# Fitting a helical minibinder to the loops of a nucleotidyltransferase

How does a helix grip a surface made largely of loops? This site on a nucleotidyltransferase from Cyanobacteriota mixes aromatic and aliphatic side chains with charges and backbone polar groups. A binder has to cover the greasy parts while leaving the polar ones with water or a new partner.

Target sequence: MKLKDELQQRRDEILAVAQQHGAFNVRIFGSVARGEEREDSDIDFLIDYDLAKISSWFPVGLIQDLEQLLNRKVDVVTTKSLHYFIRDKVIAEAIEL

Starting design, a 66-residue minibinder: HPRIFSEAEEAELRAMFLEVLREYGELADYVDANGDDVDEGEYNAEYNRLDAAFAEVVRLMKEAAQ

A model of the two together, with the target as the first chain:
């Protein structure tokens, strides 16, 4: 089973963690979204956030909680921090949870 | 339980993070306003500076969370 399918099976847990940290619109992108992950690949999450609701240690608290949940390295990228020239490509490949 | 970082240090880290977010917004506004006139090299230099600043703030926050 590909990692993207495993993440979809756990979507409720992932979305609950994201909500606790003020994040929403949780998507995956990169090698995992393309089904090209290696055993040591990070899971790349693309998220939006509500500034009034973010945790005090956002985004690190979110990253740490997701890594603990998934037992795998996690990176979190916000839509606003995407490089302008690759933004459309990243959004097009992203998989919504 | 003991605090690893002072309240002032934690406030500074949060302020640094919020400033990086604001600057990402300004860079996006710059590209939108200038379209075809954007120098890709100048954009990449500013983007890489912001990306490095973001990574450094995240690194410091991870140390504080230990």
């Amino acid at each position: 089973m590909k990692l993207k399918d495993e993440l979809q099976q756990r979507r409720d847990e992932i979305l609950a963690v994201a909500q606790q940290h003020g994040a929403f619109n949780v998507r995956i992108f990169g090698s995992v979204a393309r089904g090209e992950e290696r055993e040591d690949s990070d899971i790349d999450f693309l998220i939006d956030y509500d500034l009034a609701k973010i945790s005090s240690w956002f985004p690190v608290g979110l990253i740490q909680d997701l890594e603990q949940l998934l037992n795998r390295k996690v990176d979190v990228v916000t839509t606003k921090s995407l490089h302008y020239f690759i933004r459309d490509k990243v959004i097009a490949e992203a998989i919504e949870l | 339980h003991p605090r690893i970082f002072s309240e002032a240090e934690e406030a500074e880290l949060r302020a640094m993070f919020l400033e990086v977010l604001r600057e990402y917004g300004e860079l996006a506004d710059y590209v939108d306003a200038n379209g075809d006139d954007v120098d890709e090299g100048e954009y990449n230099a500013e983007y890489n500076r912001l990306d490095a600043a973001f990574a450094e703030v995240v690194r410091l926050m991870k140390e504080a969370a230990q």

All structures and binding changes here are computed, not measured. Each step makes one substitution in the current lead, which is initially the starting design.

## 1. Ala64→Phe

If the binder takes on Ala64→Phe, its predicted engagement with the target stays about the same. A methyl group late in helix 2 becomes an aromatic side chain, but neither version can be placed reliably on the target. Ala64 stays.

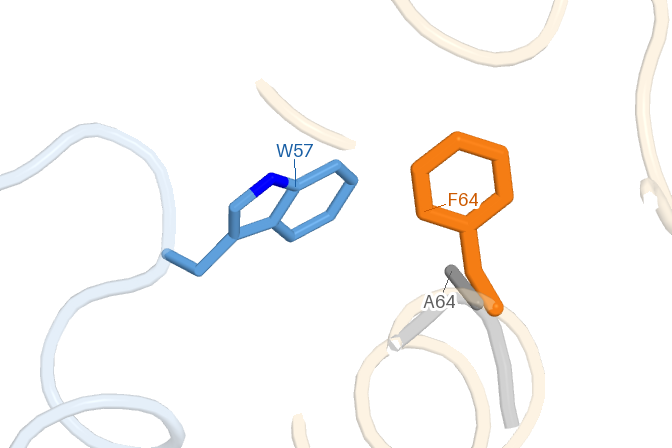
Ala64→Phe near target Trp57, with the old side chain gray, the new one orange and the target's residues blue. Each close-up shows one of several predicted models, with close polar atoms joined by dashes; only those that persist from model to model count as bonds in the text.

## 2. Leu13→Glu

Scoring Leu13→Glu suggests essentially unchanged binding. Helix 1 trades a hydrophobic side chain for a negative charge, and the docking is uncertain either way. The current lead keeps leucine.

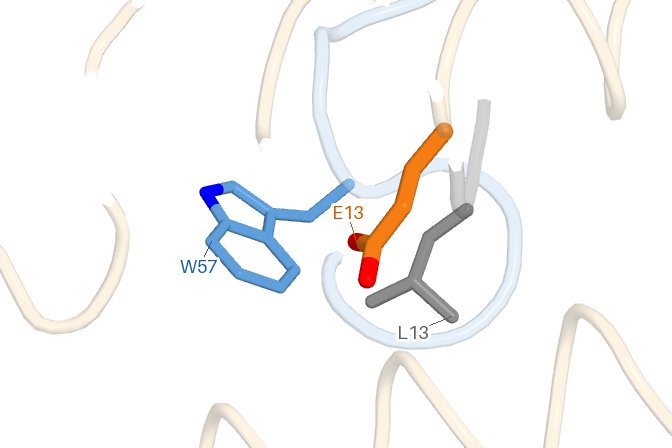
Binder Leu13→Glu, shown with target Trp57.

## 3. Arg14→Val

In the model, Arg14→Val appears neutral. A long, positive side chain on helix 1 gives way to a short, branched one that generally suits helices less well. There are no trustworthy contacts to compare, and Arg14 remains.

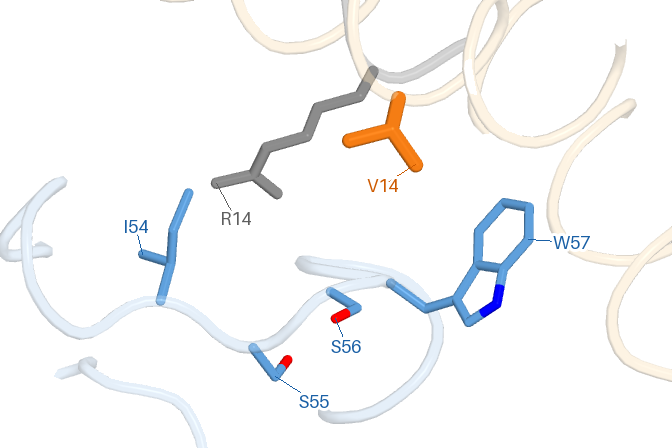
Binder Arg14→Val with target Ile54, Ser55, Ser56 and Trp57.

## 4. Tyr43→Leu

With Tyr43→Leu, engagement is expected to be impaired, so tyrosine stays. Leucine removes an aromatic ring and a hydroxyl from helix 2. Either could matter, but without a dependable complex for the two designs, contacts cannot explain the loss.

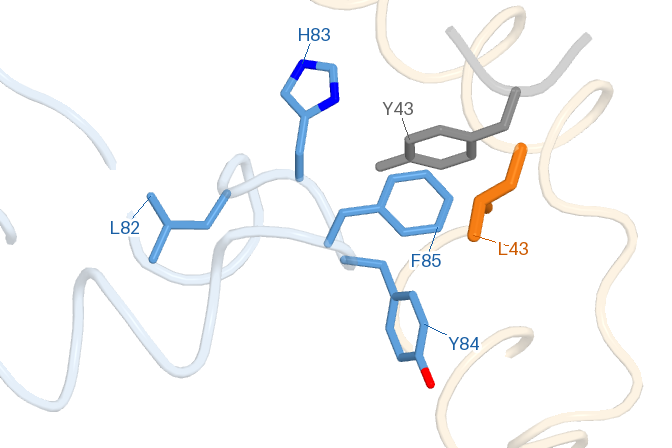
Binder Tyr43→Leu with target Leu82, His83, Tyr84 and Phe85.

## 5. Leu13→Arg

Scoring Leu13→Arg points to similar binding, with the binder's placement still unresolved. Neither charge tried at this helix 1 position improves on leucine, which is retained.

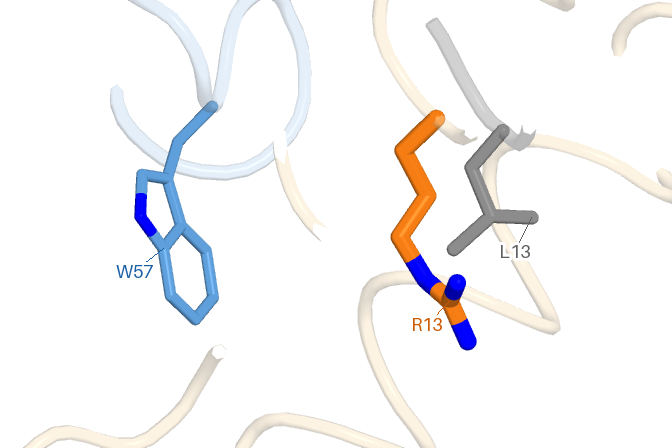
Binder Leu13→Arg beside target Trp57.

## 6. Lys62→Leu

Lys62→Leu appears to leave modelled binding as it is. It swaps a flexible, charged side chain on helix 2 for a nonpolar one, without producing a well-defined complex. Lys62 is kept.

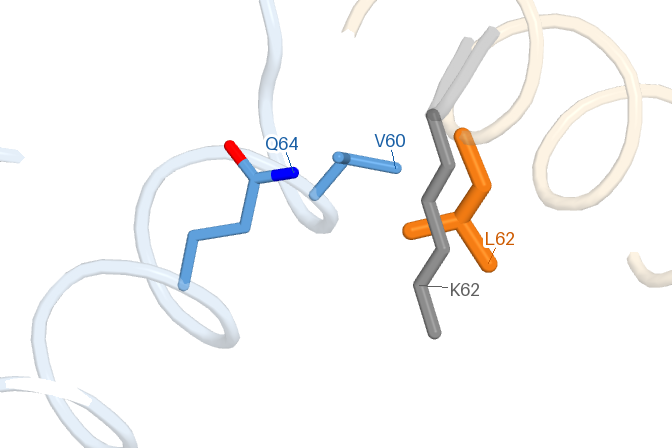
Binder Lys62→Leu with target Val60 and Gln64.

## 7. Tyr24→Lys

If the binder adopts Tyr24→Lys, engagement is predicted to be preserved. A bulky ring on helix 1 becomes a slender chain with a positive tip. How either meets the target is unclear, and the current lead stands.

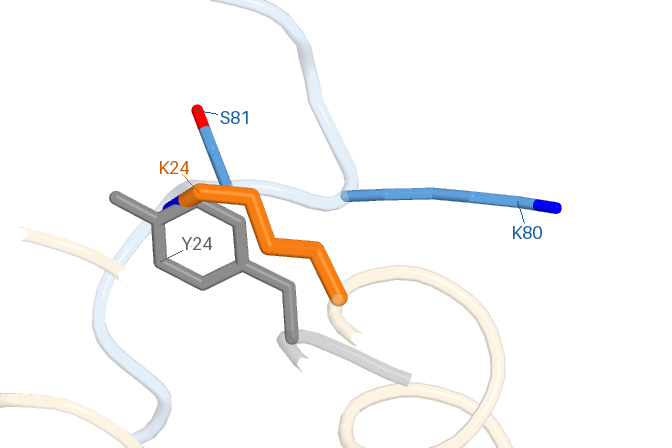
Binder Tyr24→Lys with target Lys80 and Ser81.

## 8. Glu26→Arg

Calculations on Glu26→Arg suggest little change in binding. The glutamate's contacts are uncertain, and the arginine finds no consistent partner on the target, which may be why reversing this helix 1 charge matters little. Glu26 stays.

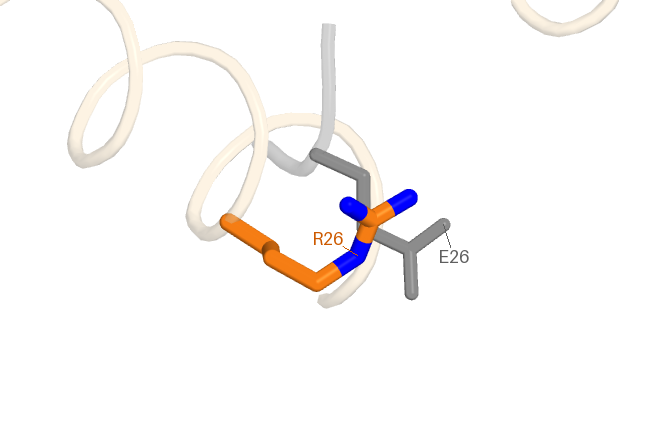
Binder Glu26→Arg, with no target residue close enough to draw.

## 9. Ala64→Trp

Ala64→Trp looks neutral in the prediction. Like phenylalanine, this still larger aromatic group leaves the docking unsettled, so bulk here seems insufficient to anchor helix 2. Alanine remains.

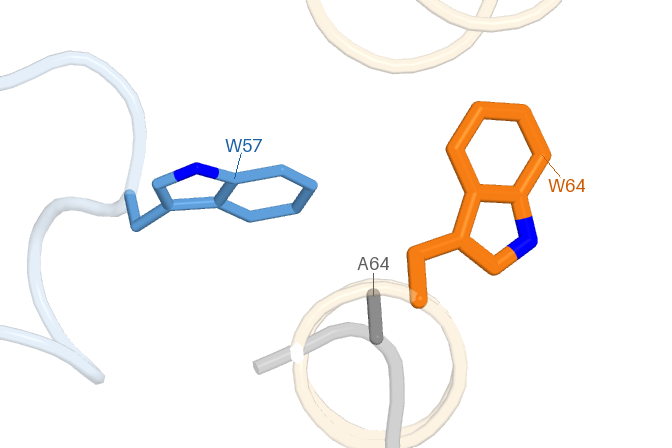
Binder Ala64→Trp beside target Trp57.

## 10. Tyr24→Asn

With Tyr24→Asn, the expected engagement is much the same. A short, neutral amide replaces the ring on helix 1, but no clear binding arrangement emerges. The substitution is set aside.

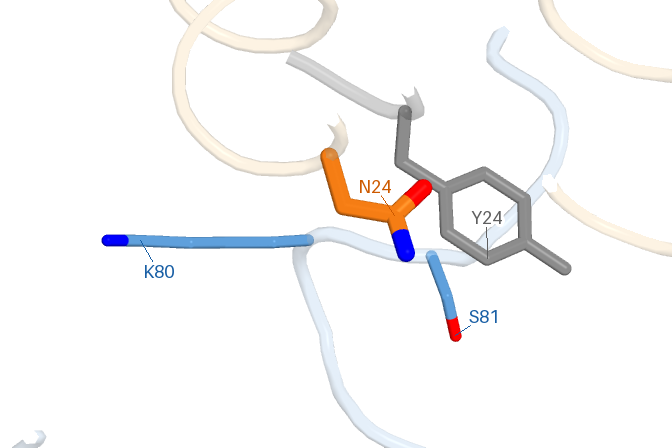
Binder Tyr24→Asn with target Lys80 and Ser81.

## 11. Tyr47→Phe

Scoring Tyr47→Phe suggests comparable binding. Helix 2 keeps its ring and loses only a hydroxyl, whose role cannot be read from two uncertain complexes. Tyr47 is retained.

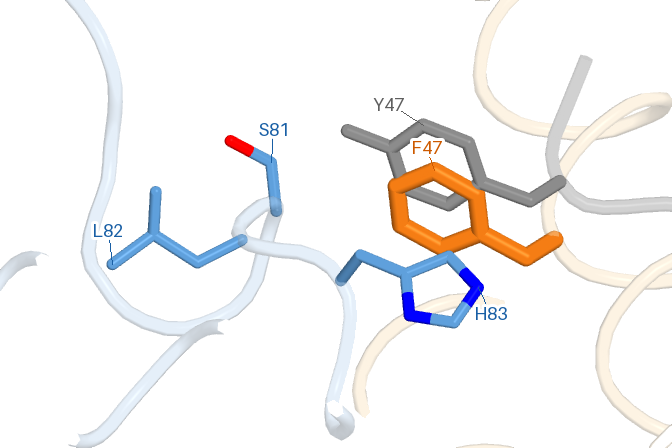
Binder Tyr47→Phe with target Ser81, Leu82 and His83.

## 12. Leu21→Phe

According to the model, Leu21→Phe makes little difference. This helix 1 side chain stays hydrophobic while becoming larger and flatter, and neither form yields reliable contacts. The starting design is still the current lead.

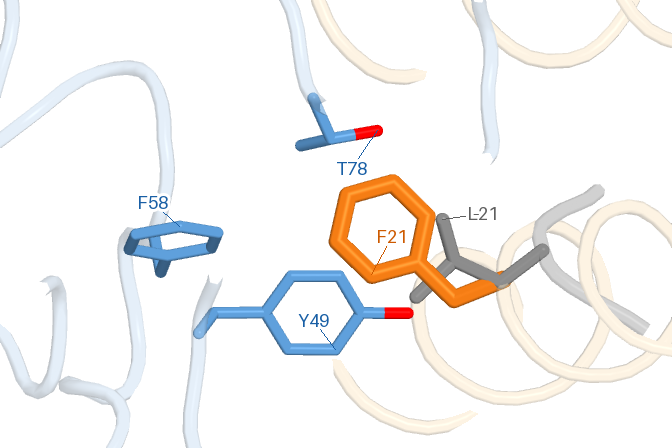
Binder Leu21→Phe with target Tyr49, Phe58 and Thr78.

## 13. Tyr24→Gln

If the binder takes on Tyr24→Gln, its predicted engagement is enhanced, and this variant becomes the current lead. Where the tyrosine design has no settled position, this one docks with Gln24 on helix 1 resting against Ser81 in a target loop.

Removing the ring is unlikely to be the whole reason, since lysine and asparagine do that too. Glutamine reaches one methylene farther than asparagine and lacks lysine's charge, a combination that may suit a small polar residue next to target Lys80.

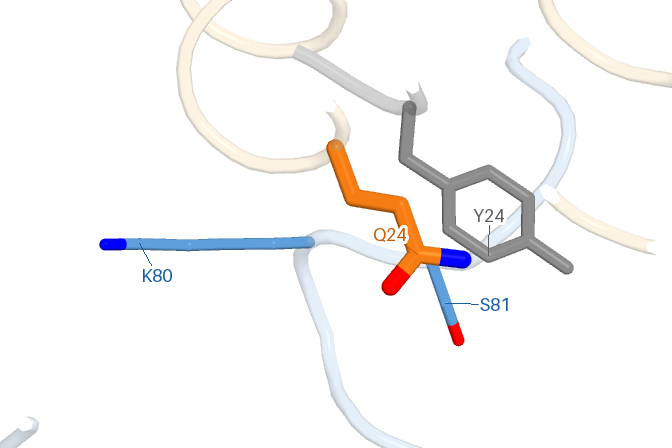
Binder Tyr24→Gln with target Lys80 and Ser81.

## 14. Phe17→Met

Scoring Phe17→Met suggests far better binding, and Met17 joins Gln24 in the current lead. From helix 1, phenylalanine lies against target Phe58 and Pro59, whereas methionine touches only Pro59.

Losing a contact does not itself explain so large a gain. One plausible reading is that flexible methionine keeps the proline covered while letting the helix settle in a way the rigid ring does not.

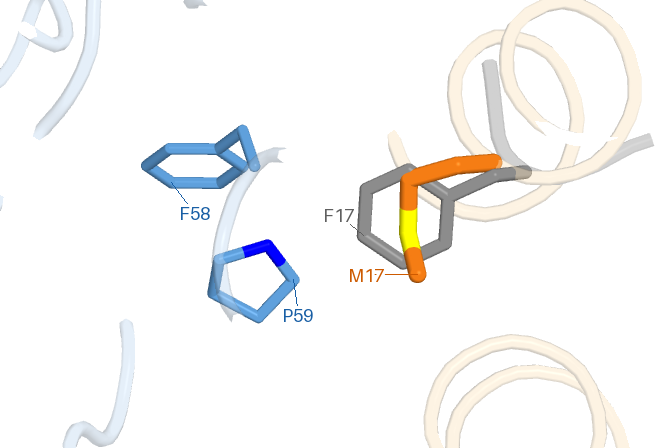
Binder Phe17→Met with target Phe58 and Pro59.

## 15. Val31→Ile

In the calculations, Val31→Ile appears neutral. Both branched side chains reach from helix 1 to target Tyr84, so valine may already supply enough nonpolar surface. Elsewhere, binder Tyr47 gains a hydrogen bond to the backbone of target Ser81, with no clear overall benefit. Val31 stays.

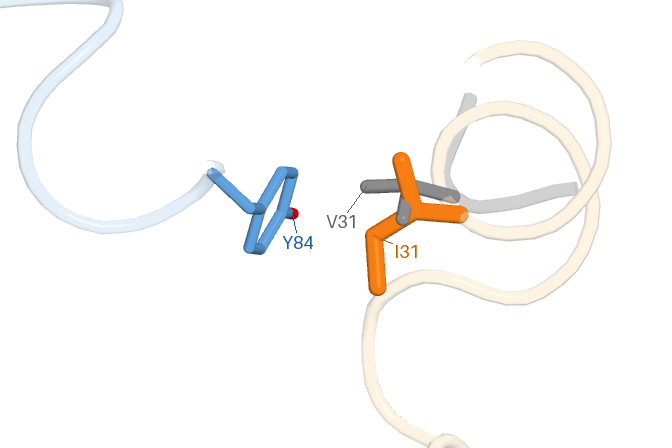
Binder Val31→Ile beside target Tyr84.

## 16. Leu18→Arg

With Leu18→Arg, engagement is expected to improve, and the substitution is carried forward. Leucine on helix 1 sits against target Leu51 and Ile54. Arginine keeps the Ile54 contact and hydrogen-bonds to the backbone of Leu51. Its hydrocarbon stem and polar tip probably suit a loop that offers both greasy side chains and an available carbonyl.

Nearby contacts shift too. Binder Arg14 gives up hydrogen bonds to the backbone of target Ile54 and Ser55 and now leans on target Trp57, which binder Leu13 no longer touches. The gain may reflect this whole rearrangement.

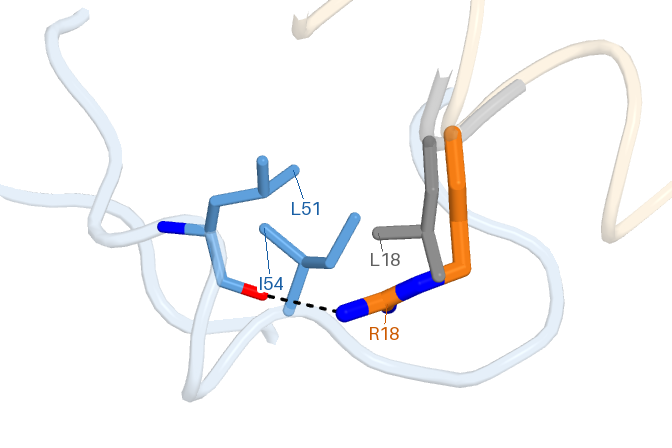
Binder Leu18→Arg with target Leu51 and Ile54.

## What this target wants from a binder

The best design combines Tyr24→Gln, Phe17→Met and Leu18→Arg. It is predicted to bind far better than the start, with a confidently modelled interface.

Final sequence: HPRIFSEAEEAELRAMMREVLREQGELADYVDANGDDVDEGEYNAEYNRLDAAFAEVVRLMKEAAQ

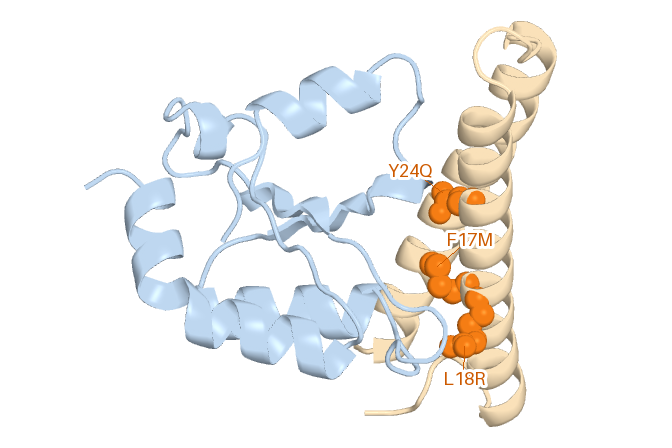
The final complex, with the target pale blue, the binder pale orange and side chains that differ from the start as orange spheres.

The predictions favor nonpolar cover for the target stretch from Trp57 to Val60. Binder Met17, Phe54 and Val58 gather around Pro59, with flexible methionine much preferred to phenylalanine at position 17. Binder Glu10, Arg14, Met61 and Ala64 meet Trp57, while Met61 and Lys62 cover Val60.

Along the adjoining loop, they favor packing combined with hydrogen bonds. Position 18 suits a long donor such as arginine, which reaches the backbone of target Leu51. Binder Leu21 nestles against target Tyr49, Leu51 and Phe58, and its own backbone hydrogen-bonds to Tyr49.

The target stretch from Lys80 to Arg87 takes a more polar partner, with glutamine preferred at binder position 24, against Ser81. Binder Tyr43 contacts His83 and Tyr84 and hydrogen-bonds to the latter's backbone, while binder Val31 and Tyr47 add packing. Binder Glu40 and Asn44 hydrogen-bond to Tyr84 and His83 respectively, and binder Asp32 forms a salt bridge with Arg87.

The substitution to avoid, by these predictions, is Tyr43→Leu. Extra bulk at binder positions 21, 31 and 64 brings no evident benefit, nor do the charge changes tried at 13, 14, 26 and 62. Most of those comparisons involve uncertain docking, however, so they do not show that these positions are free to vary in the final design.